The target is a DUF3168 domain-containing protein from Heliobacteriaceae.

Target sequence: MSITELIAVLKQTAPFTYFANTFPPLAGDCAAVQLTGGGEASLKANISRPALQILIRASDPAVAEKKATDLHQALHGKRNFDVGTTHVIFCAAAQSGPLFLGLDENNRSVYSLNFTLITEEA

Starting minibinder sequence: MSFRERFAALARELRERAARVEASPEVRQVVLNAGWVERLKFTEEGGRNFYARMERAVRELREAERS

This is the structural model for those sequences.
């Protein structure tokens, strides 16, 4: 699956502004999305376990926390959905909830979400 | 060394030690998030809490290596 296809699914799940891999310097409230891993070679062809990381950034701390919490709840335990040609069997949070990482140089709050996906390619 | 440099160095040590030692679930969570520390421009004040969490995690990993 591509990060672009995944962002399309995230927009449908929780409307927000999403960017691939990093935050643009001038963007307002937004999220940065990263797919990492799929690092294990599986004896079953077509099964992968990529890691999904989403950072939520917002100038209002309550907005950042609320969006991060809502997205965590929407994705944790989500199953049997498609991202492009990839079938996601299960999405599980790697944390019990969003993790506050800190304030950036413009005093914007940053929360981290981390998930493991179990995926099957067609 | 600047705060950003200290932050990045601590994140690097954390990841290196976690590759060698079985980490607790709490430490694994900190390790999972440390990769962003080099990409994000946290202020010292703004990053202080997560920096402290990384320091505790590194200390735990150092102790685990000695057993």
């Amino acid at each position: 699956m591509s990060i672009t296809e995944l962002i399309a699914v995230l927009k449908q799940t929780a409307p927000f502004t999403y960017f691939a891999n990093t935050f643009p310097p001038l963007a307002g409230d937004c999220a940065a999305v990263q797919l990492t891993g799929g690092g294990e070679a599986s004896l079953k062809a077509n099964i992968s376990r990529p890691a999904l990381q989403i950072l939520i950034r917002a100038s209002d701390p309550a907005v950042a926390e609320k969006k991060a919490t809502d997205l965590h709840q929407a994705l944790h335990g989500k199953r049997n959905f498609d991202v492009g040609t990839t079938h996601v069997i299960f999405c599980a949070a790697a944390q019990s909830g969003p993790l506050f990482l800190g304030l950036d140089e413009n005093n914007r709050s940053v929360y981290s979400l981390n998930f493991t996906l179990i995926t099957e390619e067609a | 060394m600047s705060f950003r440099e200290r932050f990045a160095a601590l994140a690097r040590e954390l990841r290196e030690r976690a590759a060698r030692v079985e980490a607790s679930p709490e430490v694994r969570q900190v390790v999972l998030n440390a990769g962003w520390v080099e990409r994000l421009k946290f202020t010292e004040e703004g990053g202080r809490n997560f920096y402290a969490r990384m320091e505790r995690a590194v200390r735990e990993l150092r102790e685990a290596e000695r057993s």

All structures and binding outcomes here are computed predictions, and none has been measured in an experiment.

## Trial 1: positions 23 and 34

The binder changes from A to V at position 23, in a loop, and from A to L at position 34, in helix 2. Neither alanine has a steady contact with the target. Once both replacements are made, binding is expected to increase, and the variant becomes the parent sequence.

The new side chains make no steady contact either, so any effect is probably indirect. Binder W36 and V37 gain packing on target A32 and L101, respectively, while binder N33 loses target L99 and binder K41 loses target E105.

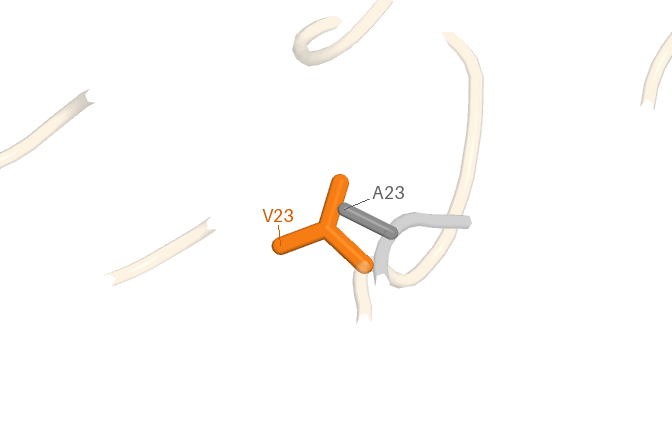
A to V at binder position 23, with the old side chain gray and the new one orange; target residues, blue in close-ups, are too distant to appear here. Dashes in these pictures mark polar contacts in a single prediction; the text counts only contacts that most of the models share.

## Trial 2: positions 32 and 43

The replacements are L to M at position 32 and T to E at position 43. L32, in helix 2, packs against target N114 and has a backbone hydrogen bond to target Q53; loop residue T43 has no steady contact in this parent. Following these replacements, the binder is predicted to bind far less tightly.

No reliable bound arrangement emerges. Methionine may fit less snugly than leucine, or the added charge may disturb the loop.

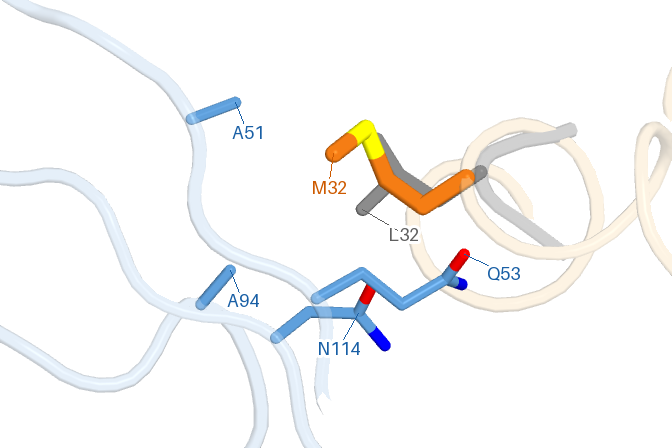
L to M at binder position 32, with target A51, Q53, A94 and N114.

## Trial 3: positions 46 and 53

Helix 3 receives G to M at position 46 and R to D at position 53. G46 shares a backbone hydrogen bond with target L103, and R53 lies against target L99. With this pair, predicted affinity falls sharply.

The binder's placement becomes uncertain. Methionine may crowd the close backbone approach, while aspartate reverses a charge and shortens the reach toward target L99.

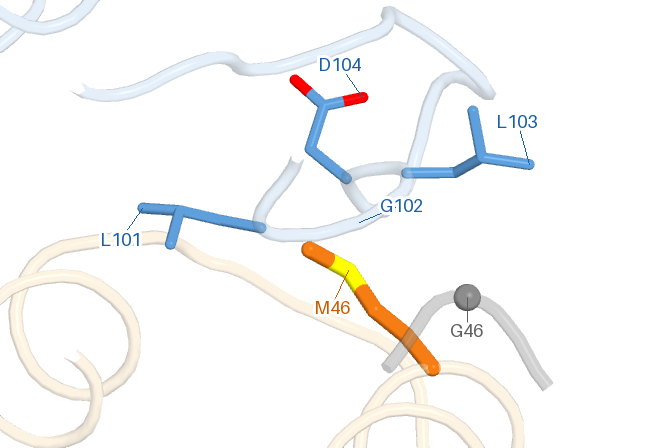
G to M at binder position 46, overlaid on the parent's pose, with target L101, G102, L103 and D104.

## Trial 4: positions 40 and 47

This trial combines L to I at position 40 with G to L at position 47. Loop residue L40 packs against target F23 and L55, and G47, in helix 3, grazes target L101. The predicted effect is strongly beneficial, and the variant becomes the parent sequence.

I40 keeps only the F23 contact, and L47 still just grazes L101. Binder F42 loses target D104, but K41 regains its packing and backbone hydrogen bond with target E105, and T43 bonds backbone to backbone with target L103. Isoleucine may settle the loop, or leucine may steady the helix; neither is tested alone.

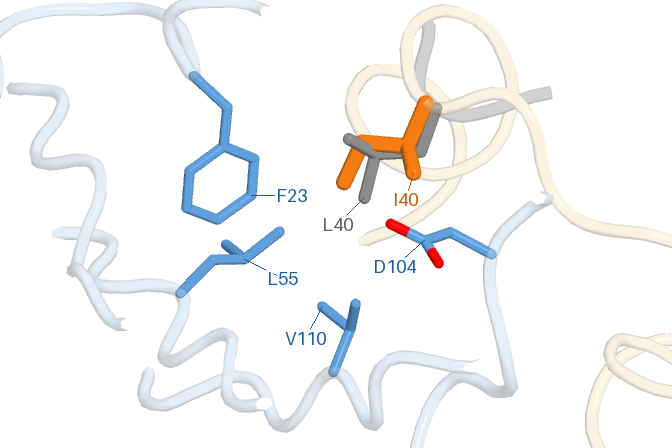
L to I at binder position 40, with target F23, L55, D104 and V110.

## Trial 5: positions 42 and 53

The replacements are F to I at position 42 and R to F at position 53. Loop residue F42 rests on target L101, G102, L103 and V110, and R53 on target L99. Against the parent sequence, modelled binding is judged far worse.

The complex has no dependable pose. Isoleucine probably cannot cover the surface spanned by the aromatic ring, although losing the arginine may also matter.

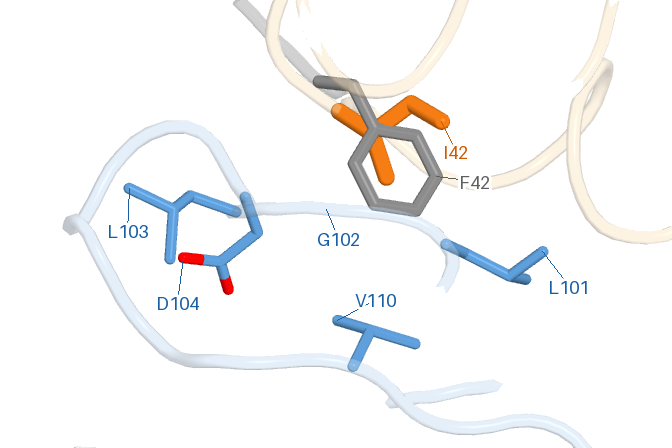
F to I at binder position 42, with target L101, G102, L103, D104 and V110.

## Trial 6: positions 29 and 46

Here Q to S at position 29 accompanies G to K at position 46. Q29, in helix 2, packs against target Q95 and L99, and G46 bonds to the backbone of target L103. If both are made, the binder is predicted to bind worse.

S29 hardly reaches its partners. K46 keeps the backbone bond, packs on L103, and adds hydrogen bonds to target N107 and the backbone of D104 and E105. However, binder K41 and T43 lose their backbone bonds to the target, suggesting that the lysine gains its contacts at the loop's expense.

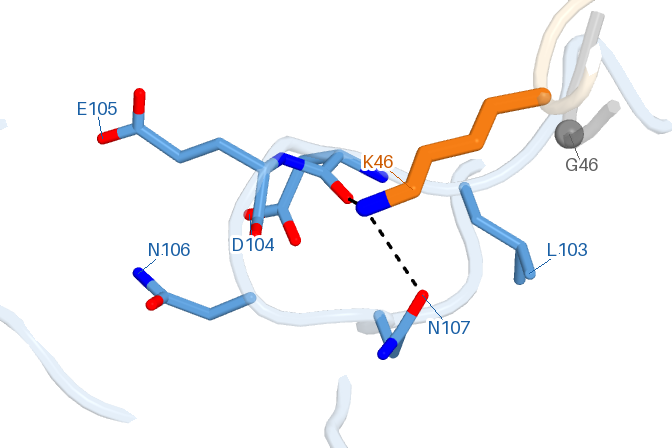
G to K at binder position 46, with target L103, D104, E105, N106 and N107.

## Trial 7: positions 32 and 50

The replacements are L to F at position 32 and F to Y at position 50. L32 contacts target Q53 and N114, while F50, in helix 3, covers target L99 and L101. Once both are included, binding is expected to decrease greatly.

F32 only brushes its partners, Y50 retains just L101, and binder R39 loses its hydrogen bond to target Q34. The larger side chains may keep the helices from seating closely.

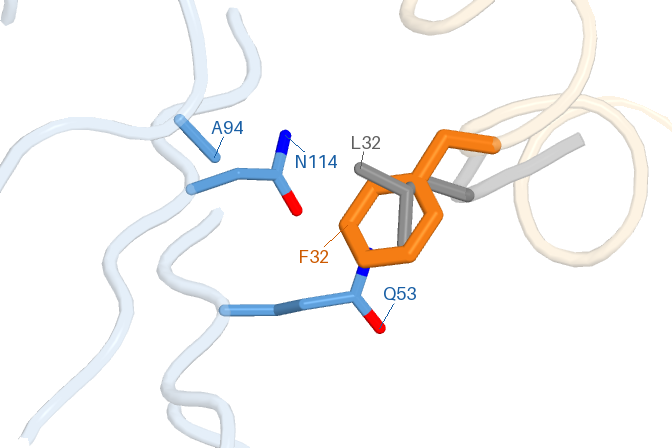
L to F at binder position 32, with target Q53, A94 and N114.

## Trial 8: position 46

The sole replacement is G to I at position 46, where glycine bonds to the backbone of target L103. Following it, the binder is predicted to bind much less tightly.

No convincing pose is found. Isoleucine branches right beside the backbone and probably cannot turn its bulk away from the target strand, as the flexible lysine apparently can.

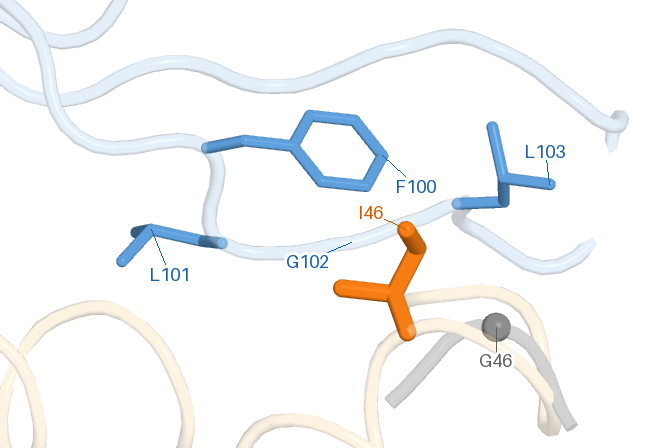
G to I at binder position 46, overlaid on the parent's pose, with target F100, L101, G102 and L103.

## Trial 9: positions 32 and 42

This trial pairs L to I at position 32 with F to L at position 42. L32 contacts target Q53 and N114, and F42 spans target L101 to L103 and V110. With these replacements, computed affinity falls steeply.

The bound position is unresolved. Both sites remain hydrophobic, which suggests that shape matters at one or both.

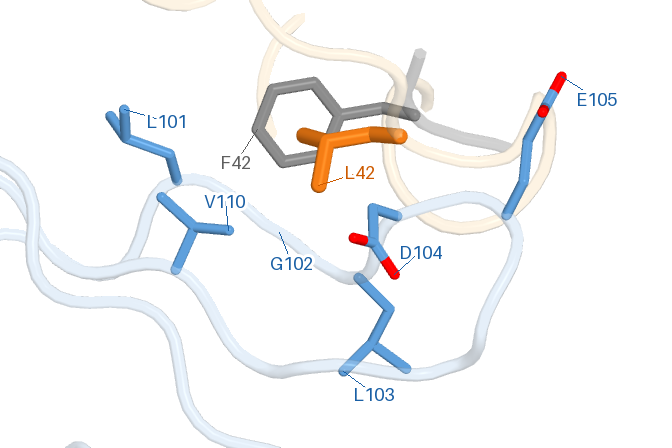
F to L at binder position 42, overlaid on the parent's pose, with target L101 to E105 and V110.

## Trial 10: positions 33 and 41

The replacements are N to H at position 33 and K to L at position 41. N33, in helix 2, hydrogen-bonds to target Q95, S112 and N114 and packs on L101. K41 lies against target E105, their backbones bonded. The predicted effect is severely detrimental.

No trustworthy complex results. Histidine may not fit the network around the asparagine's compact amide, and leucine removes a positive charge beside an acidic target residue.

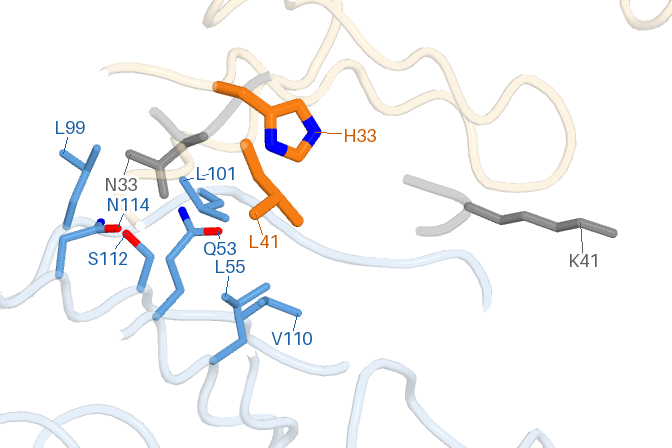
N to H at binder position 33 and K to L at position 41, overlaid on the parent's pose, with target residues including L101, S112 and N114.

## Trial 11: position 43

The loop receives T to S at position 43, where threonine shares a backbone hydrogen bond with target L103. Compared with the parent sequence, modelled binding is judged worse.

S43 only skims target L103, D104 and E105. Threonine's extra methyl group likely helps hold the backbone in a shape suited to the bond.

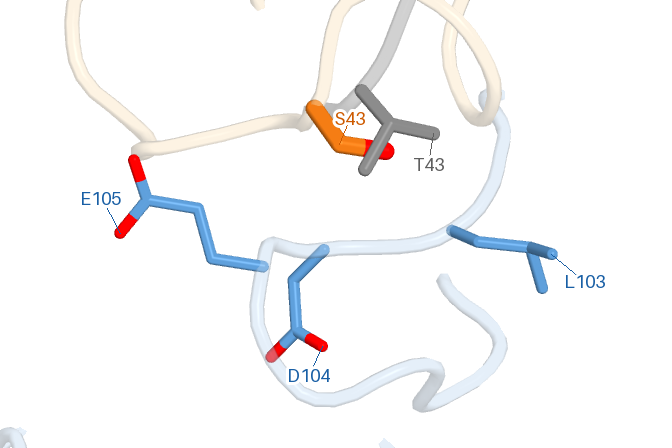
T to S at binder position 43, with target L103, D104 and E105.

## Trial 12: positions 40 and 50

The replacements are I to K at position 40 and F to L at position 50. I40 packs against target F23, and F50 against target L99 and L101. If both are made, the binder is expected to bind far worse.

Its location on the target becomes uncertain. A charge beside target F23 may be costly, as may the smaller hydrophobic surface at position 50.

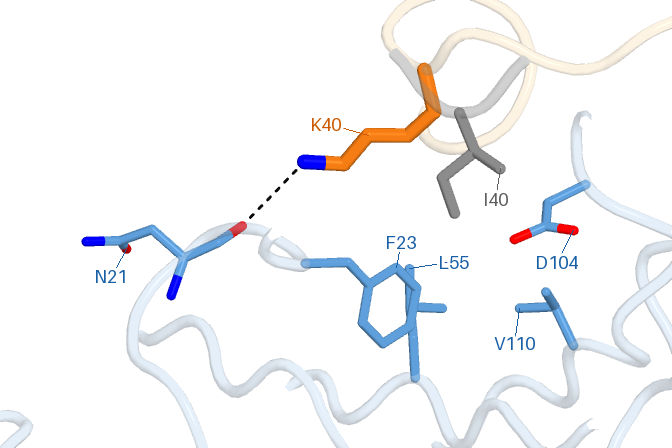
I to K at binder position 40, with target N21, F23, L55, D104 and V110.

## Trial 13: positions 33 and 50

This trial makes N to T at position 33 and F to S at position 50. N33 bonds to target Q95, S112 and N114, and both residues pack on target L101, with F50 also reaching L99. Once both are replaced, binding is expected to decrease substantially.

T33 keeps the packing but loses the hydrogen bonds, and S50 trades its packing for a bond to the L101 backbone. Binder L32, R39 and G46 lose contacts, while Q29, W36 and R53 gain some. These scattered gains apparently cannot replace the polar network and hydrophobic cover.

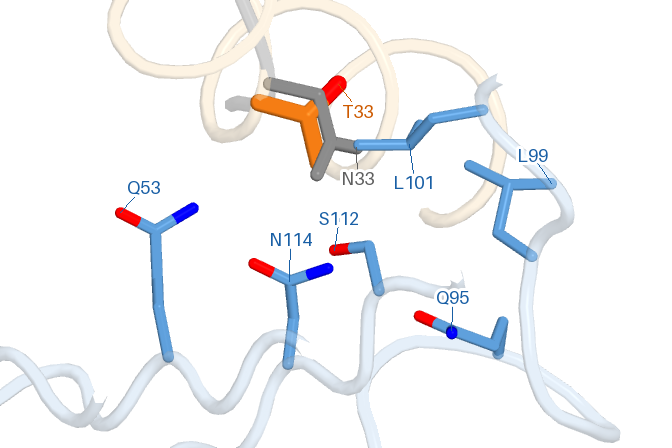
N to T at binder position 33, with target Q53, Q95, L99, L101, S112 and N114.

## Trial 14: position 39

The replacement is R to Q at position 39, in helix 2, where arginine hydrogen-bonds to target Q34. Following it, the binder is predicted to bind less tightly.

Q39 keeps that bond and adds others to target T22 and the N21 backbone. The contacts do not explain the decline, though the lost positive charge may contribute.

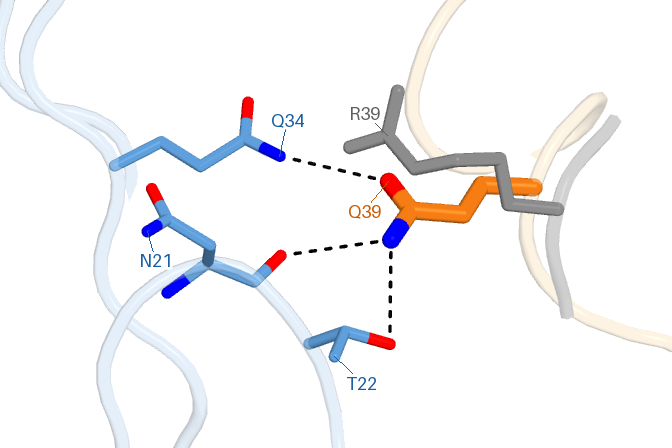
R to Q at binder position 39, with target N21, T22 and Q34.

## Trial 15: position 29

The replacement is Q to E at position 29, where glutamine packs against target Q95 and L99. With it, predicted affinity falls.

E29 keeps Q95 but loses L99. The two side chains are similar in size, so the charge is probably what sits poorly beside the target's leucine.

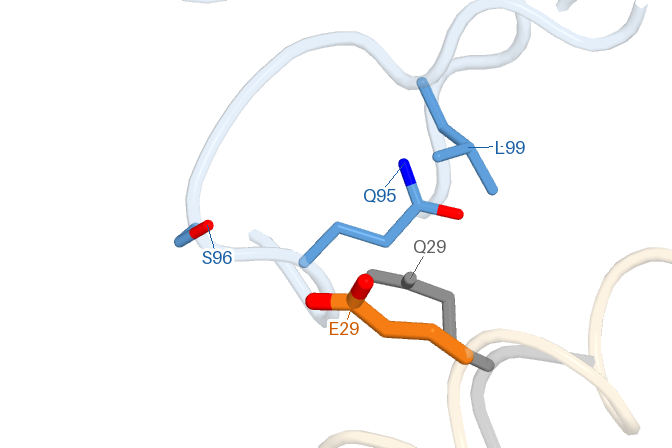
Q to E at binder position 29, with target Q95, S96 and L99.

## Trial 16: position 46

The replacement is G to S at position 46, where glycine bonds to the backbone of target L103. The predicted effect is beneficial, and the variant becomes the parent sequence.

S46 packs on target G102 and hydrogen-bonds to the L103 backbone. Binder T43 gains packing on L103, while R53 loses target L99. Serine seems small enough to fill the gap without displacing the loop.

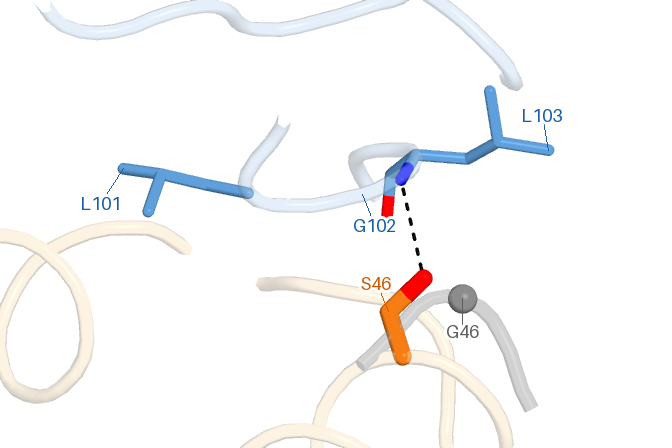
G to S at binder position 46, with target L101, G102 and L103.

## Trial 17: positions 50 and 55

Helix 3 receives F to L at position 50 and E to Q at position 55. In this parent, F50 only grazes target L101, and E55 has no steady contact. Modelled binding is judged worse than that of the parent sequence.

L50 packs on L101, and Q55 makes no steady contact. Binder W36 loses its hydrogen bond to target Q53, and F42 loses target L103, so the phenylalanine at position 50 may help position other interface residues.

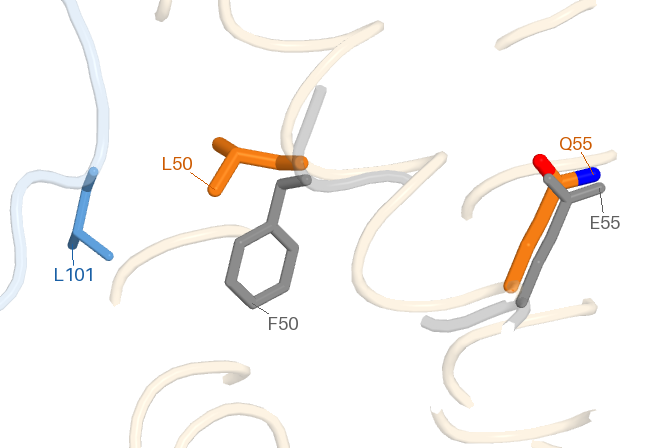
F to L at binder position 50 and E to Q at position 55, with target L101.

## What the predictions favor

The best design comes from trial 16 and is predicted to bind far better than the start, with a confidently modelled interface. It carries V23, L34, I40, S46 and L47.

Final sequence: MSFRERFAALARELRERAARVEVSPEVRQVVLNLGWVERIKFTEESLRNFYARMERAVRELREAERS

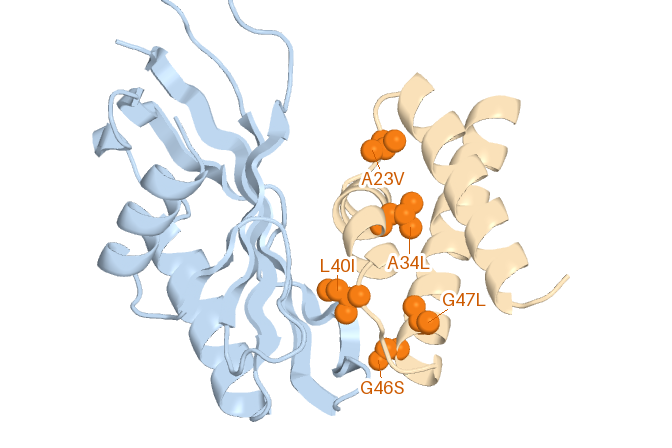
The final complex, with the target pale blue, the binder pale orange and the side chains that differ from the start shown as orange spheres.

On binder helix 2, the predictions favor a neutral glutamine at 29, leucine at 32, asparagine at 33 for its bonds to target Q95, S112 and N114, and arginine at 39. Binder W36, never replaced, packs on target N21, T22, A32, Q34 and L55 and bonds to Q53, while binder V37 rests on target L101.

In the loop, they favor hydrophobic I40 against target F23, aromatic F42 over target L101 to L103 and V110, and K41 and T43 pairing with the target backbone. Helix 3 does best with a small serine at 46 and phenylalanine at 50, though evidence for 32, 33, 40, 41, 42 and 50 comes only from paired replacements.

The predictions disfavor bulk at 46, negative charge at 29, and smaller side chains at 42, 43 or 50. Extra hydrogen bonds alone do not secure better predicted binding, particularly when the loop loses its backbone pairing with the target.